Designing a minibinder for Regulator of microtubule dynamics protein 1

A phenylalanine on a helix, right beside a glycine, is the most distinctive residue of this site on Regulator of microtubule dynamics protein 1 from Strongyloidea. All structures here are computed, and the binding outcomes are judged from those models rather than measured.

Target sequence: METTIKQFAVVEIGGGNDIGSSESISDPAILKRSPSPTERLGWLYRAALTCYNEGCSEDIESNRLHWLRKARDYALEAHELEPTDVEVLSLLCSSTGKLAEDSSSLDKVKYGFEFQKYLDRAIALRADSYEFLHMRGRFQYQVLFQSN

Starting binder, 94 residues: SDSDERLDEIVARLRALAPRLLEALENGDDSDFDDLQYPFDGILEEFLELSPDELIEIAARAKRTFRGSSEDLRRLAAFMLGYYIDEAEERARQ

Folding the sequences together gives this model.
């Protein structure tokens, strides 16, 4: 299980170098061939999870936020490919929730709003999920407009 | 009174900014957020000057001014308000 995450990180490195790298763009056919939607979804999920774990273990705030933003970006792309994948939504909620907690100023409001939007989608798919309901309880503010 | 006019002005600035922020969130263009940072921080500076009683009152006024708005706009305004109040309360503890 854990080895698979590092394997996706290796694929990400290769993919990230395919245009700017002087050493690795020797097979243009590989660069032109897109993975199937299922294969790409798996890669995006693993990349997002890897970035999320790196962010959670990072002590330096700016580096932590950088990793969490990458995690959110990969998870969002995965969500757009498969909007009903609840594991992707769980990771997207975790990434945006952590960003909302750790960000300041306008970014905090942005990520807090995104978190609630994605959590609403997750609960719409799994209304009795303890995980998602627990996320709502931890993150729930006393929002004057919601209590009306 | 001077306090009432000040609170109404702050609420008006919040009412003007929230729809712009909602639009930027819906479009997903990060560059739009840079133009919003200055007015966002300006409202924060006003909240930091409010007394605890004024914070209670401005929350009630903000609720009223967003009544009838879309659910997304009301929710966004609530996050903005919560952020401003939390920062003001944190400042007061320091």
């Amino acid at each position: 299980m854990e080895t698979t995450i590092k394997q996706f990180a290796v694929v990400e490195i290769g993919g990230g170098n395919d245009i700017g790298s002087s050493e690795s763009i020797s097979d243009p056919a590989i660069l032109k061939r897109s993975p199937s939607p299922t294969e790409r979804l798996g890669w995006l999920y693993r990349a997002a999870l890897t970035c999320y774990n790196e962010g959670c273990s990072e002590d330096i705030e700016s580096n932590r936020l950088h990793w969490l933003r990458k995690a959110r970006d990969y998870a969002l792309e995965a969500h757009e490919l498969e909007p009903t994948d609840v594991e992707v939504l769980s990771l997207l909620c975790s990434s945006t929730g952590k960003l909302a907690e750790d960000s300041s100023s306008l970014d905090k409001v942005k990520y807090g709003f995104e978190f609630q939007k994605y959590l609403d989608r997750a609960i719409a798919l799994r209304a009795d999920s303890y995980e998602f309901l627990h996320m709502r309880g931890r993150f729930q503010y006393q929002v004057l407009f919601q209590s009306n | 009174s001077d306090s009432d006019e000040r609170l109404d002005e702050i609420v008006a600035r919040l009412r003007a900014l929230a729809p712009r922020l909602l639009e930027a969130l819906e479009n997903g263009d990060d560059s739009d957020f840079d133009d919003l940072q200055y007015p966002f921080d300006g409202i924060l500076e006003e909240f930091l000057e409010l007394s605890p009683d004024e914070l209670i009152e401005i929350a009630a006024r903000a609720k009223r001014t967003f009544r009838g708005s879309s659910e997304d706009l009301r929710r966004l305004a609530a996050f903005m308000l919560g952020y401003y109040i939390d920062e003001a309360e944190e400042r007061a503890r320091q």

That phenylalanine is the target's Phe113. In the starting model it meets binder helices 1 and 4, while helix 2 lies against target Ser105, Leu106, Val109 and Lys110. Every replacement is in the binder, and any residue numbered above 100 is the target's. Each mutant is built on and compared with the best design so far, the incumbent, and its replacements carry forward only if it takes that place.

Is predicted binding diminished in the mutant with Arg74→Ile and Ala78→Met? On helix 4, Arg74 grazes target Phe145 and Ala78 rests against it.

Prediction: No, it is essentially undiminished, and the starting design stays. Neither new residue keeps a steady target contact. Binder Asp30 loses its salt bridge to Lys110 and Asp41 its hydrogen bond to Ser105, apparently at little cost.

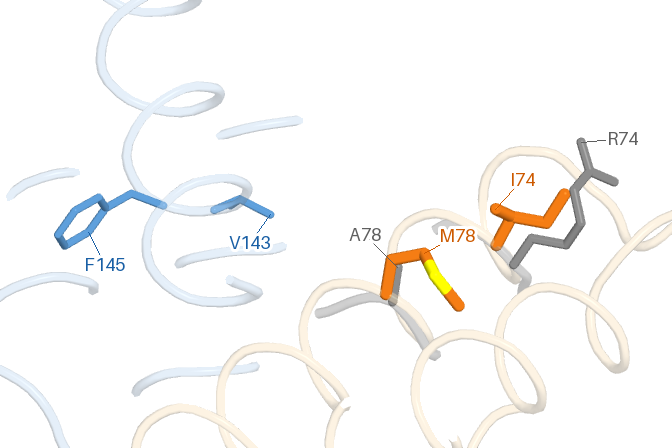
Arg74→Ile and Ala78→Met near Val143 and Phe145, with old side chains gray, new ones orange and target residues blue. Throughout, dashed lines are the polar contacts of just the one model drawn; only those that persist from model to model count as bonds in the text.

What is the expected outcome of Ala59→Arg with Arg74→Lys? Ala59, on helix 3, has no regular target contact, and Arg74 brushes Phe145.

Prediction: Probably improved binding, making this the incumbent. Neither new residue settles against the target. Binder Phe79 gains packing with Lys108 and Val109, while the Asp30 salt bridge disappears, as do the contacts of Gln37 and Phe40 with Ser105. These changes do not clearly explain the gain.

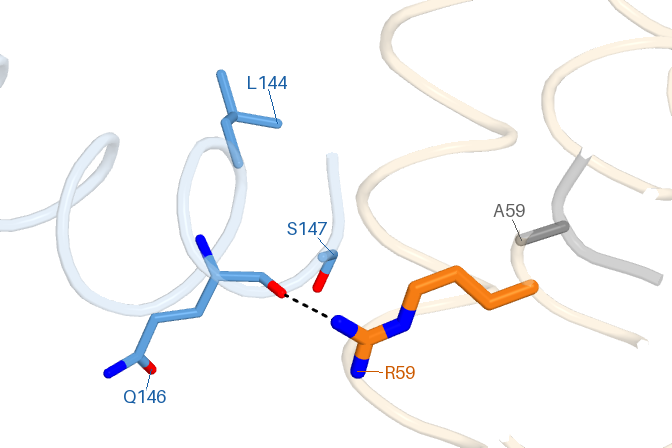
Ala59→Arg, shown with target Leu144, Gln146 and Ser147.

Do Phe40→Tyr and Leu76→Phe reduce the modelled affinity? Phe40, on helix 2, lies against target Leu106, and Leu76, on helix 4, against Phe113.

Prediction: Yes, they reduce it greatly. The binder shifts, with Tyr40 touching Ser105, Leu106 and Val109, and Phe76 meeting Val109 instead of Phe113. The added bulk may spoil a close fit, though either replacement could be responsible.

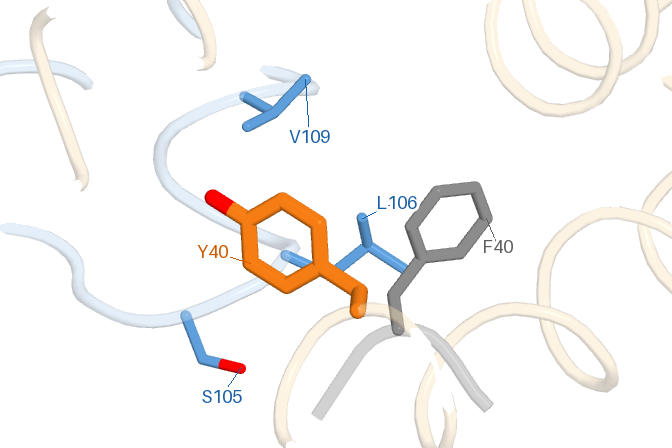
Phe40→Tyr, shown with target Ser105, Leu106 and Val109.

Is computed binding diminished by Arg59→Lys and Lys63→Arg? On helix 3, Arg59 has no steady target partner, while Lys63 hydrogen-bonds to the backbone of Ser147.

Prediction: No, it is about the same, and the incumbent stands. Lys59 now touches Ser147 and bonds to its backbone as Arg63 lets go, so one lysine seems to stand in for the other.

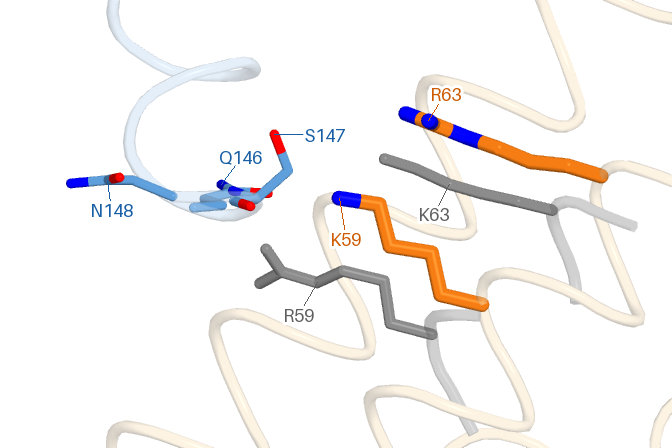
Arg59→Lys and Lys63→Arg, with target Gln146, Ser147 and Asn148.

What outcome is expected from Leu76→Met and Met80→Trp? On helix 4, Leu76 contacts target Phe113 and Met80 contacts Val109.

Prediction: Probably diminished binding. Both positions keep their partners, but the binder moves. Gln37 and Phe40 gain contacts, while Asp41 loses its bond to Ser105 and Phe79 leaves Lys108 and Val109. Making room for the large indole may be what displaces the binder.

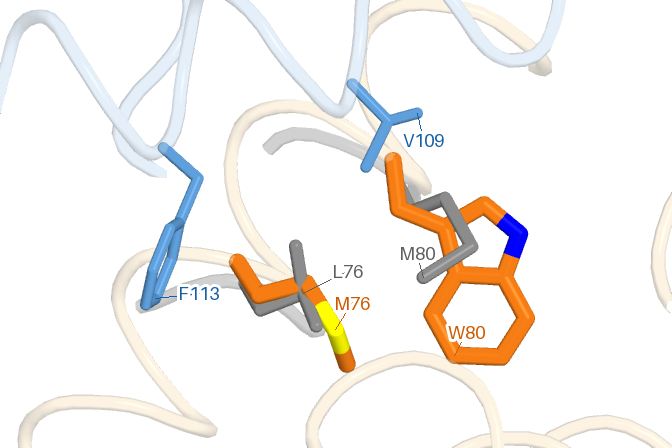
Leu76→Met and Met80→Trp, with target Val109 and Phe113.

Do Leu21→Ser and Leu76→Ile lower the predicted affinity? Leu21, on helix 1, meets target Leu106, and Leu76 meets Phe113.

Prediction: Yes, they lower it. Ile76 keeps Phe113 and adds Val109, but Ser21 has no lasting contact, and binder Gln37 trades packing against Leu106 for a bond to Ser105. A small polar serine probably leaves the hydrophobic Leu106 less well covered.

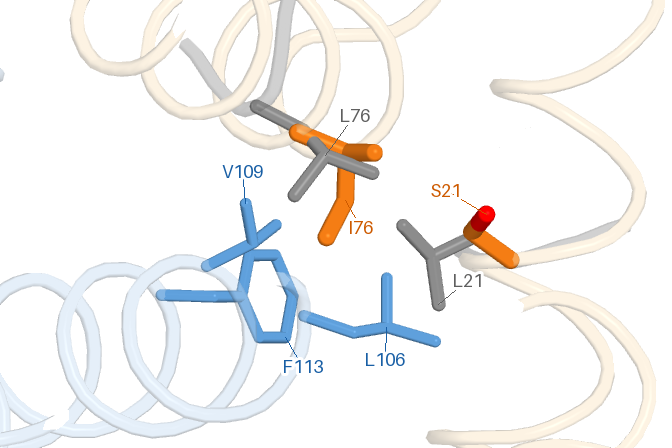
Leu21→Ser and Leu76→Ile, with target Leu106, Val109 and Phe113.

Is modelled binding diminished in the mutant with Leu21→Asn and Leu36→Val? Leu21 sits against target Leu106, which Leu36, on helix 2, only just reaches.

Prediction: Yes, severely diminished. The binder cannot be placed reliably, so its new contacts are unknown. A need for a hydrophobic residue at position 21 would fit both serine and asparagine, although neither is tested alone.

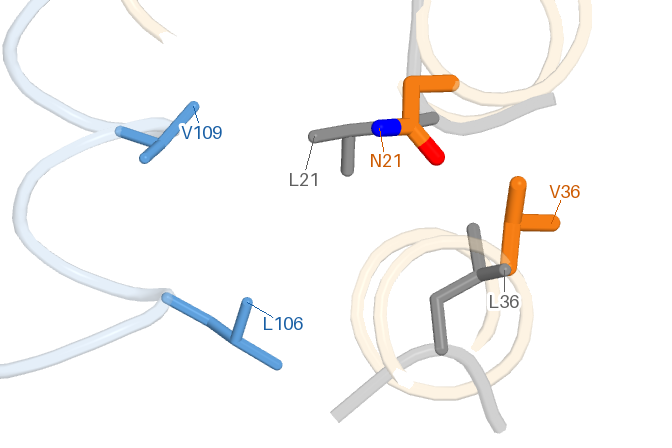
Leu21→Asn and Leu36→Val, with target Leu106 and Val109.

What is the expected effect of Phe40→Met with Leu76→Trp? Phe40 leans on target Leu106 and Leu76 on Phe113.

Prediction: Probably much weaker binding. No trustworthy arrangement of the complex emerges. Tryptophan may be too large for the space beside Phe113, and flexible methionine may be a poor substitute for a flat ring.

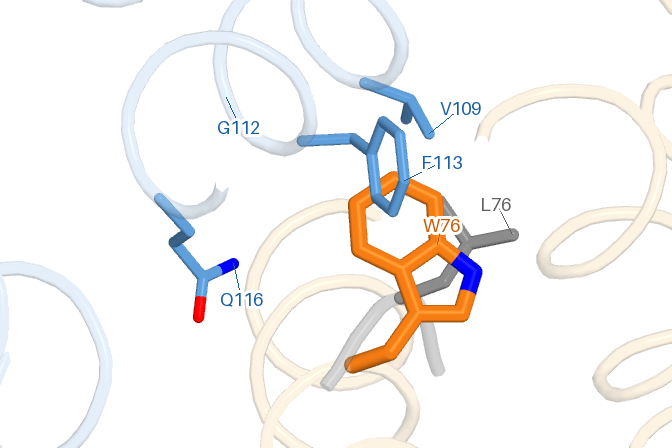
Leu76→Trp, with target Val109, Gly112, Phe113 and Gln116.

Do Gly82→Ala and Tyr83→Ile reduce the computed affinity? On helix 4, Gly82 has no regular target contact, while Tyr83 bonds to the Ser105 backbone and lies against Ser105, Lys108 and Val109.

Prediction: No, they leave it roughly as is, and the incumbent remains. Ile83 retains Lys108 and Val109. The binder shifts, regaining the Asp30 salt bridge but parting Leu76 from Phe113. The tyrosine's hydrogen bond seems dispensable when nonpolar packing remains.

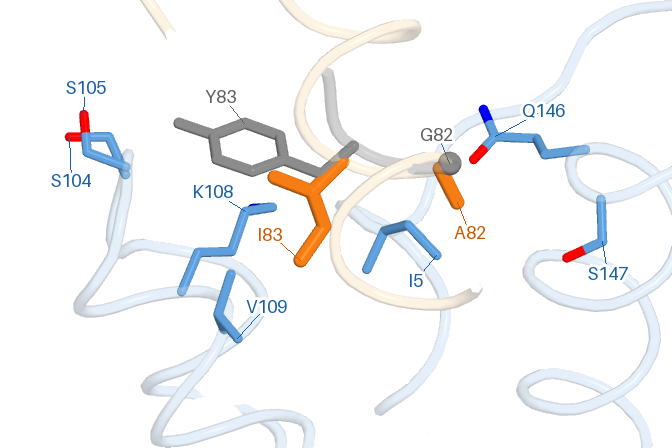
Gly82→Ala and Tyr83→Ile, with target residues including Ser105, Lys108 and Val109.

Is predicted binding diminished by Phe40→Ile and Leu76→Phe? The outgoing residues contact target Leu106 and Phe113, respectively.

Prediction: Yes, greatly diminished. The model is too uncertain to show contacts. Every mutant with an aromatic residue at position 76 has fared badly, which suggests limited room there, but each also lacks Phe40.

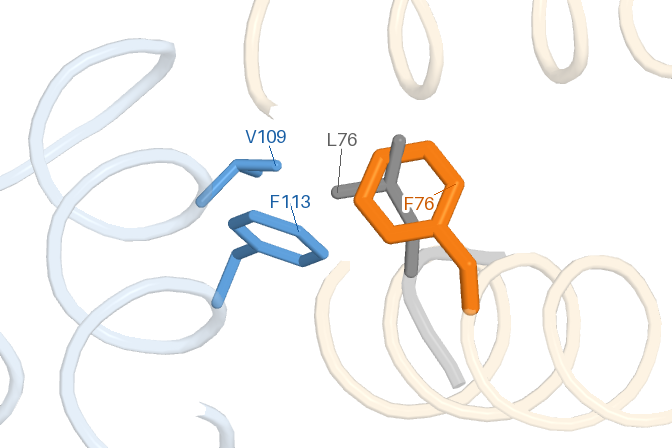
Leu76→Phe, with target Val109 and Phe113.

What outcome is expected from Ala78→Lys and Phe79→Val? In the incumbent, Ala78 has no steady partner, while Phe79 spreads across target Lys108, Val109, Gly112, Phe139 and Val143.

Prediction: Probably unchanged binding, so neither is kept. Val79 reaches only Val109 and Gly112, Lys78 lies against Phe145, and binder Gln37 bonds to Ser105. Either the large ring contributes less than its reach suggests, or the new contacts make up for it.

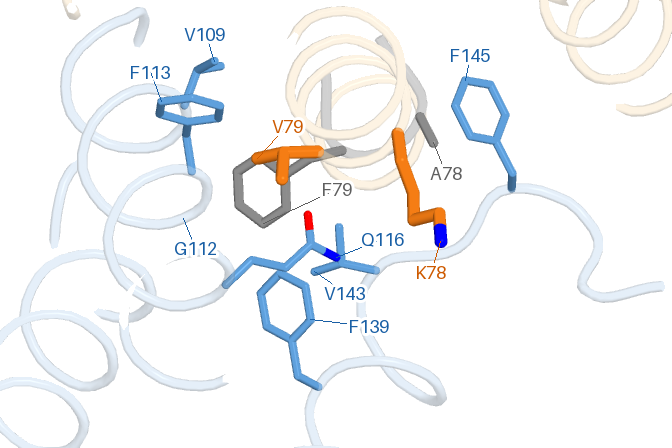
Ala78→Lys and Phe79→Val, with target residues including Val109, Gly112, Phe139 and Phe145.

Do Leu22→His and Phe40→Met reduce the modelled affinity? Leu22, on helix 1, rests on target Phe113, and Phe40 on Leu106.

Prediction: Yes, they reduce it sharply. The binder repositions, and His22 only skims Phe113, though Met40 touches Leu106 and Val109. The more polar histidine probably covers Phe113 poorly, and losing the ring at position 40 may add to the cost.

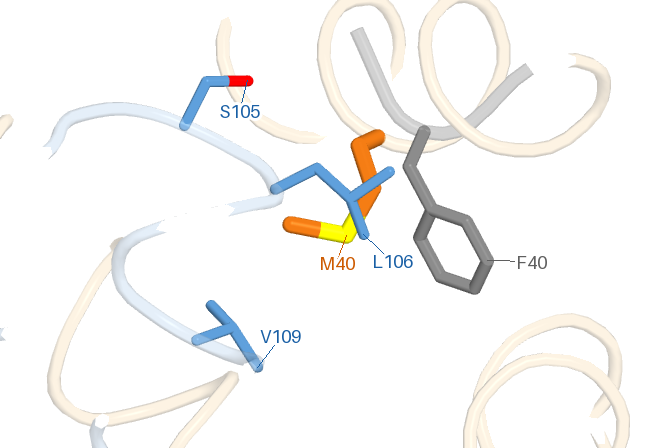
Phe40→Met, with target Ser105, Leu106 and Val109.

Is computed binding diminished with Phe33→Trp and Tyr83→Arg? Phe33, on helix 2, contacts target Leu106 and Lys110, while Tyr83 bonds to the Ser105 backbone and covers Ser105, Lys108 and Val109.

Prediction: Yes, heavily diminished. Trp33 keeps the old contacts and adds a hydrogen bond to Asp107. Arg83 retains only Lys108, bringing positive charges together. That repulsion is a plausible cause, since uncharged isoleucine is tolerated at position 83.

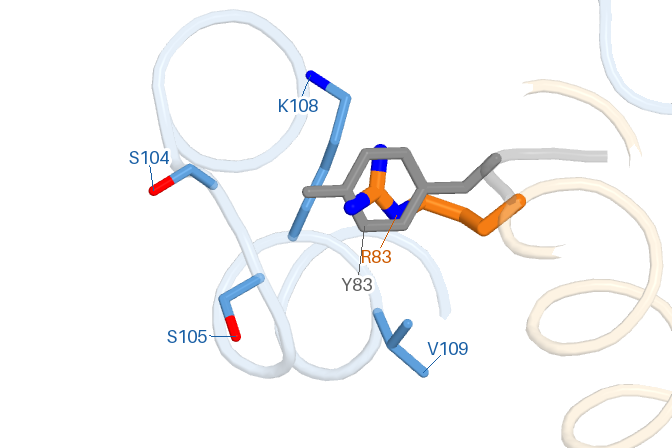
Tyr83→Arg, with target Ser104, Ser105, Lys108 and Val109.

What is the expected outcome of Phe33→Arg with Phe40→Val? Both rings lie against target Leu106, and Phe33 also meets Lys110.

Prediction: Probably diminished binding. In a shifted complex, Arg33 touches Leu106 and forms a salt bridge with Asp107 but leaves Lys110, while Val40 meets Ser105 and Leu106. The new charge pair apparently cannot repay the loss of aromatic packing.

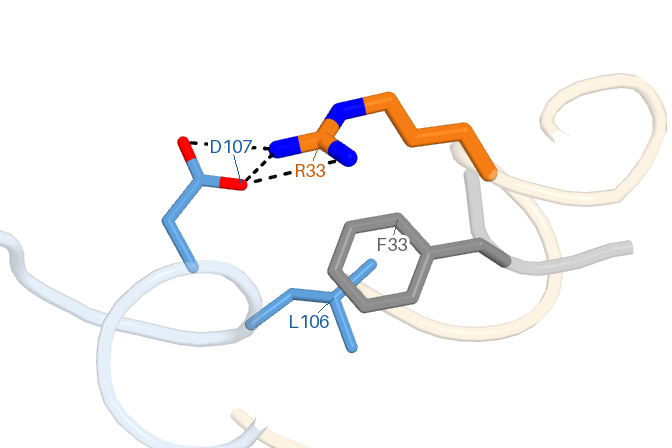
Phe33→Arg with target Leu106 and Asp107, the old binder superimposed on the new pose.

Do Lys63→Leu and Phe79→Leu reduce the predicted affinity? Lys63 bonds to the target's Ser147 backbone, and Phe79 contacts Lys108, Val109, Gly112, Phe139 and Val143.

Prediction: No, they raise it, and this mutant becomes the incumbent. Leu63 has no steady target contact, while Leu79 sits against Gly112, Phe113 and Phe139. Binder Gln37 regains its bond to Ser105, and Phe40 adds Ser105 and Val109. Leucine may fit the space over the glycine more neatly and let helix 2 settle, but the credit belongs to the pair.

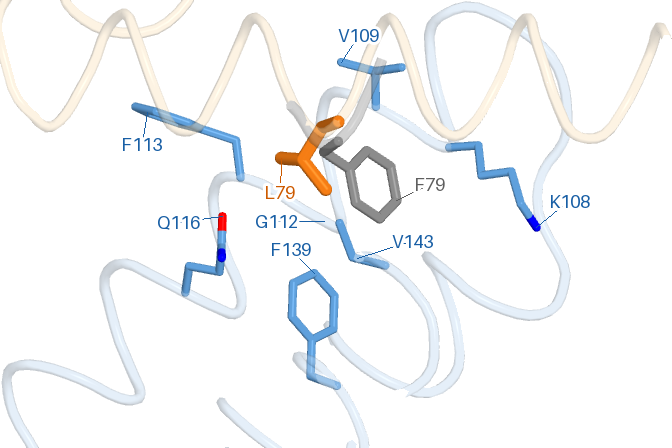
Phe79→Leu, with target residues including Gly112, Phe113 and Phe139.

Is modelled binding diminished by Asp34→Gln and Ala78→Gly? Asp34, on helix 2, has no regular target partner, and Ala78 now grazes Val143.

Prediction: No, it is about the same, and the incumbent holds. Gln34 brushes Asp107 and Gly78 makes no lasting contact, as might be expected of positions at the edge of the interface.

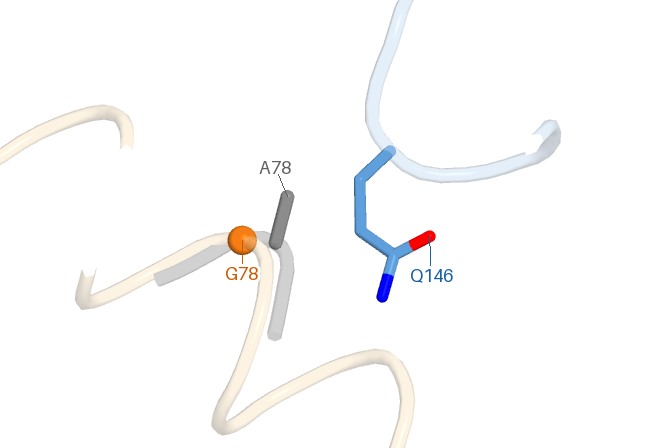
Ala78→Gly, with target Gln146.

What outcome is expected from Leu63→Arg and Ala78→Gly? Leu63 has no firm contact with the target, and Ala78 lightly touches Val143.

Prediction: Probably unchanged binding, so neither carries forward. The binder shifts, with Arg63 against Leu144 and Gly78 just reaching Gln142 and Leu144. Contacts with this end of the target seem to add little.

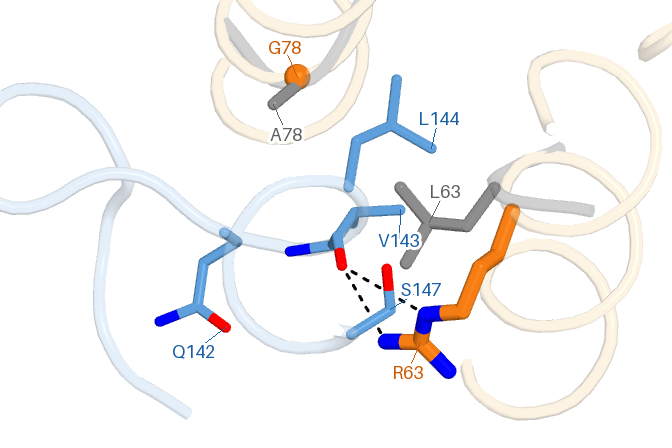
Leu63→Arg and Ala78→Gly with target Gln142, Val143, Leu144 and Ser147, the old binder superimposed on the new pose.

Do Arg59→Lys and Asp86→Glu reduce the computed affinity? Arg59 now skims target Leu144, and Asp86, on helix 4, has no steady partner.

Prediction: No, they leave it much as is, and the incumbent stays. Lys59 brushes Phe145, Glu86 remains unengaged, and binder Asp30 regains its salt bridge to Lys110. Both replacements preserve charge at peripheral positions, which probably explains the lack of effect.

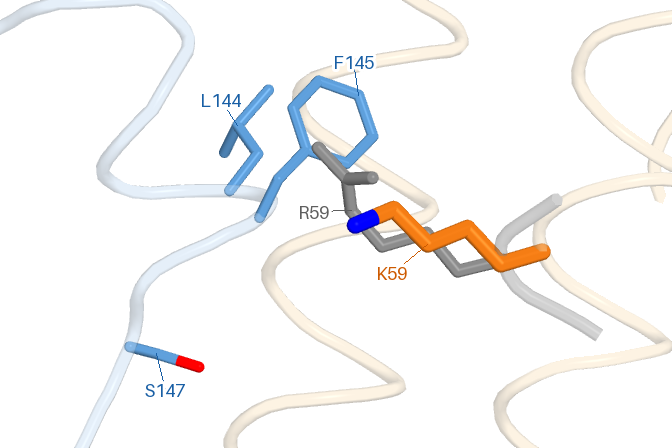
Arg59→Lys, with target Leu144, Phe145 and Ser147.

The best design overall carries Ala59→Arg, Lys63→Leu, Arg74→Lys and Phe79→Leu. It is predicted to bind far better than the start, and its interface is modelled with confidence.

Final sequence: SDSDERLDEIVARLRALAPRLLEALENGDDSDFDDLQYPFDGILEEFLELSPDELIEIRARALRTFRGSSEDLKRLAALMLGYYIDEAEERARQ

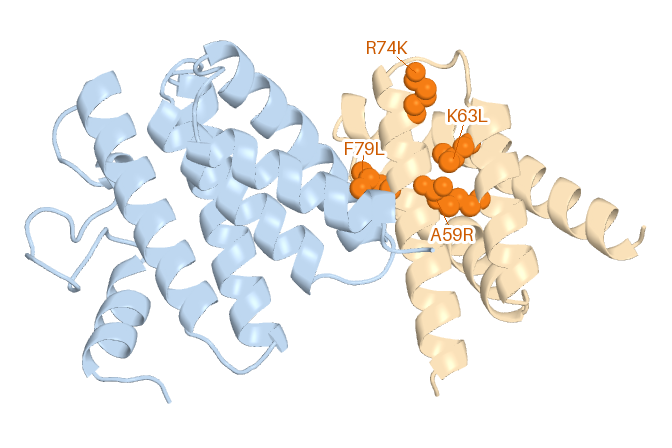
The whole final complex, with the target pale blue, the binder pale orange and side chains that differ from the start as orange spheres.

The predictions favor a binder that gives hydrophobic cover to target Leu106, Val109 and Phe113. Binder Leu21, Phe33 and Phe40 surround Leu106, Phe40 and Met80 meet Val109, and leucines 22, 25, 76 and 79 gather around Phe113. Position 79 accepts several nonpolar sizes, with leucine in the best design. Around this core, binder Gln37, Asp41 and Tyr83 hydrogen-bond to Ser105, and Arg75 pairs with Asp120. Position 83 also tolerates isoleucine, and peripheral positions 59, 63, 74 and 78 accept varied side chains.

Because the replacements come in pairs, lessons about single positions remain inferences. With that caution, the predictions favor keeping phenylalanine at binder positions 33 and 40 and leucine at 76, and avoiding polar residues at 21 and 22, bulky aromatics at 76 and 80, and positive charge at 83, beside target Lys108. They do not favor giving up core packing for an extra hydrogen bond or salt bridge.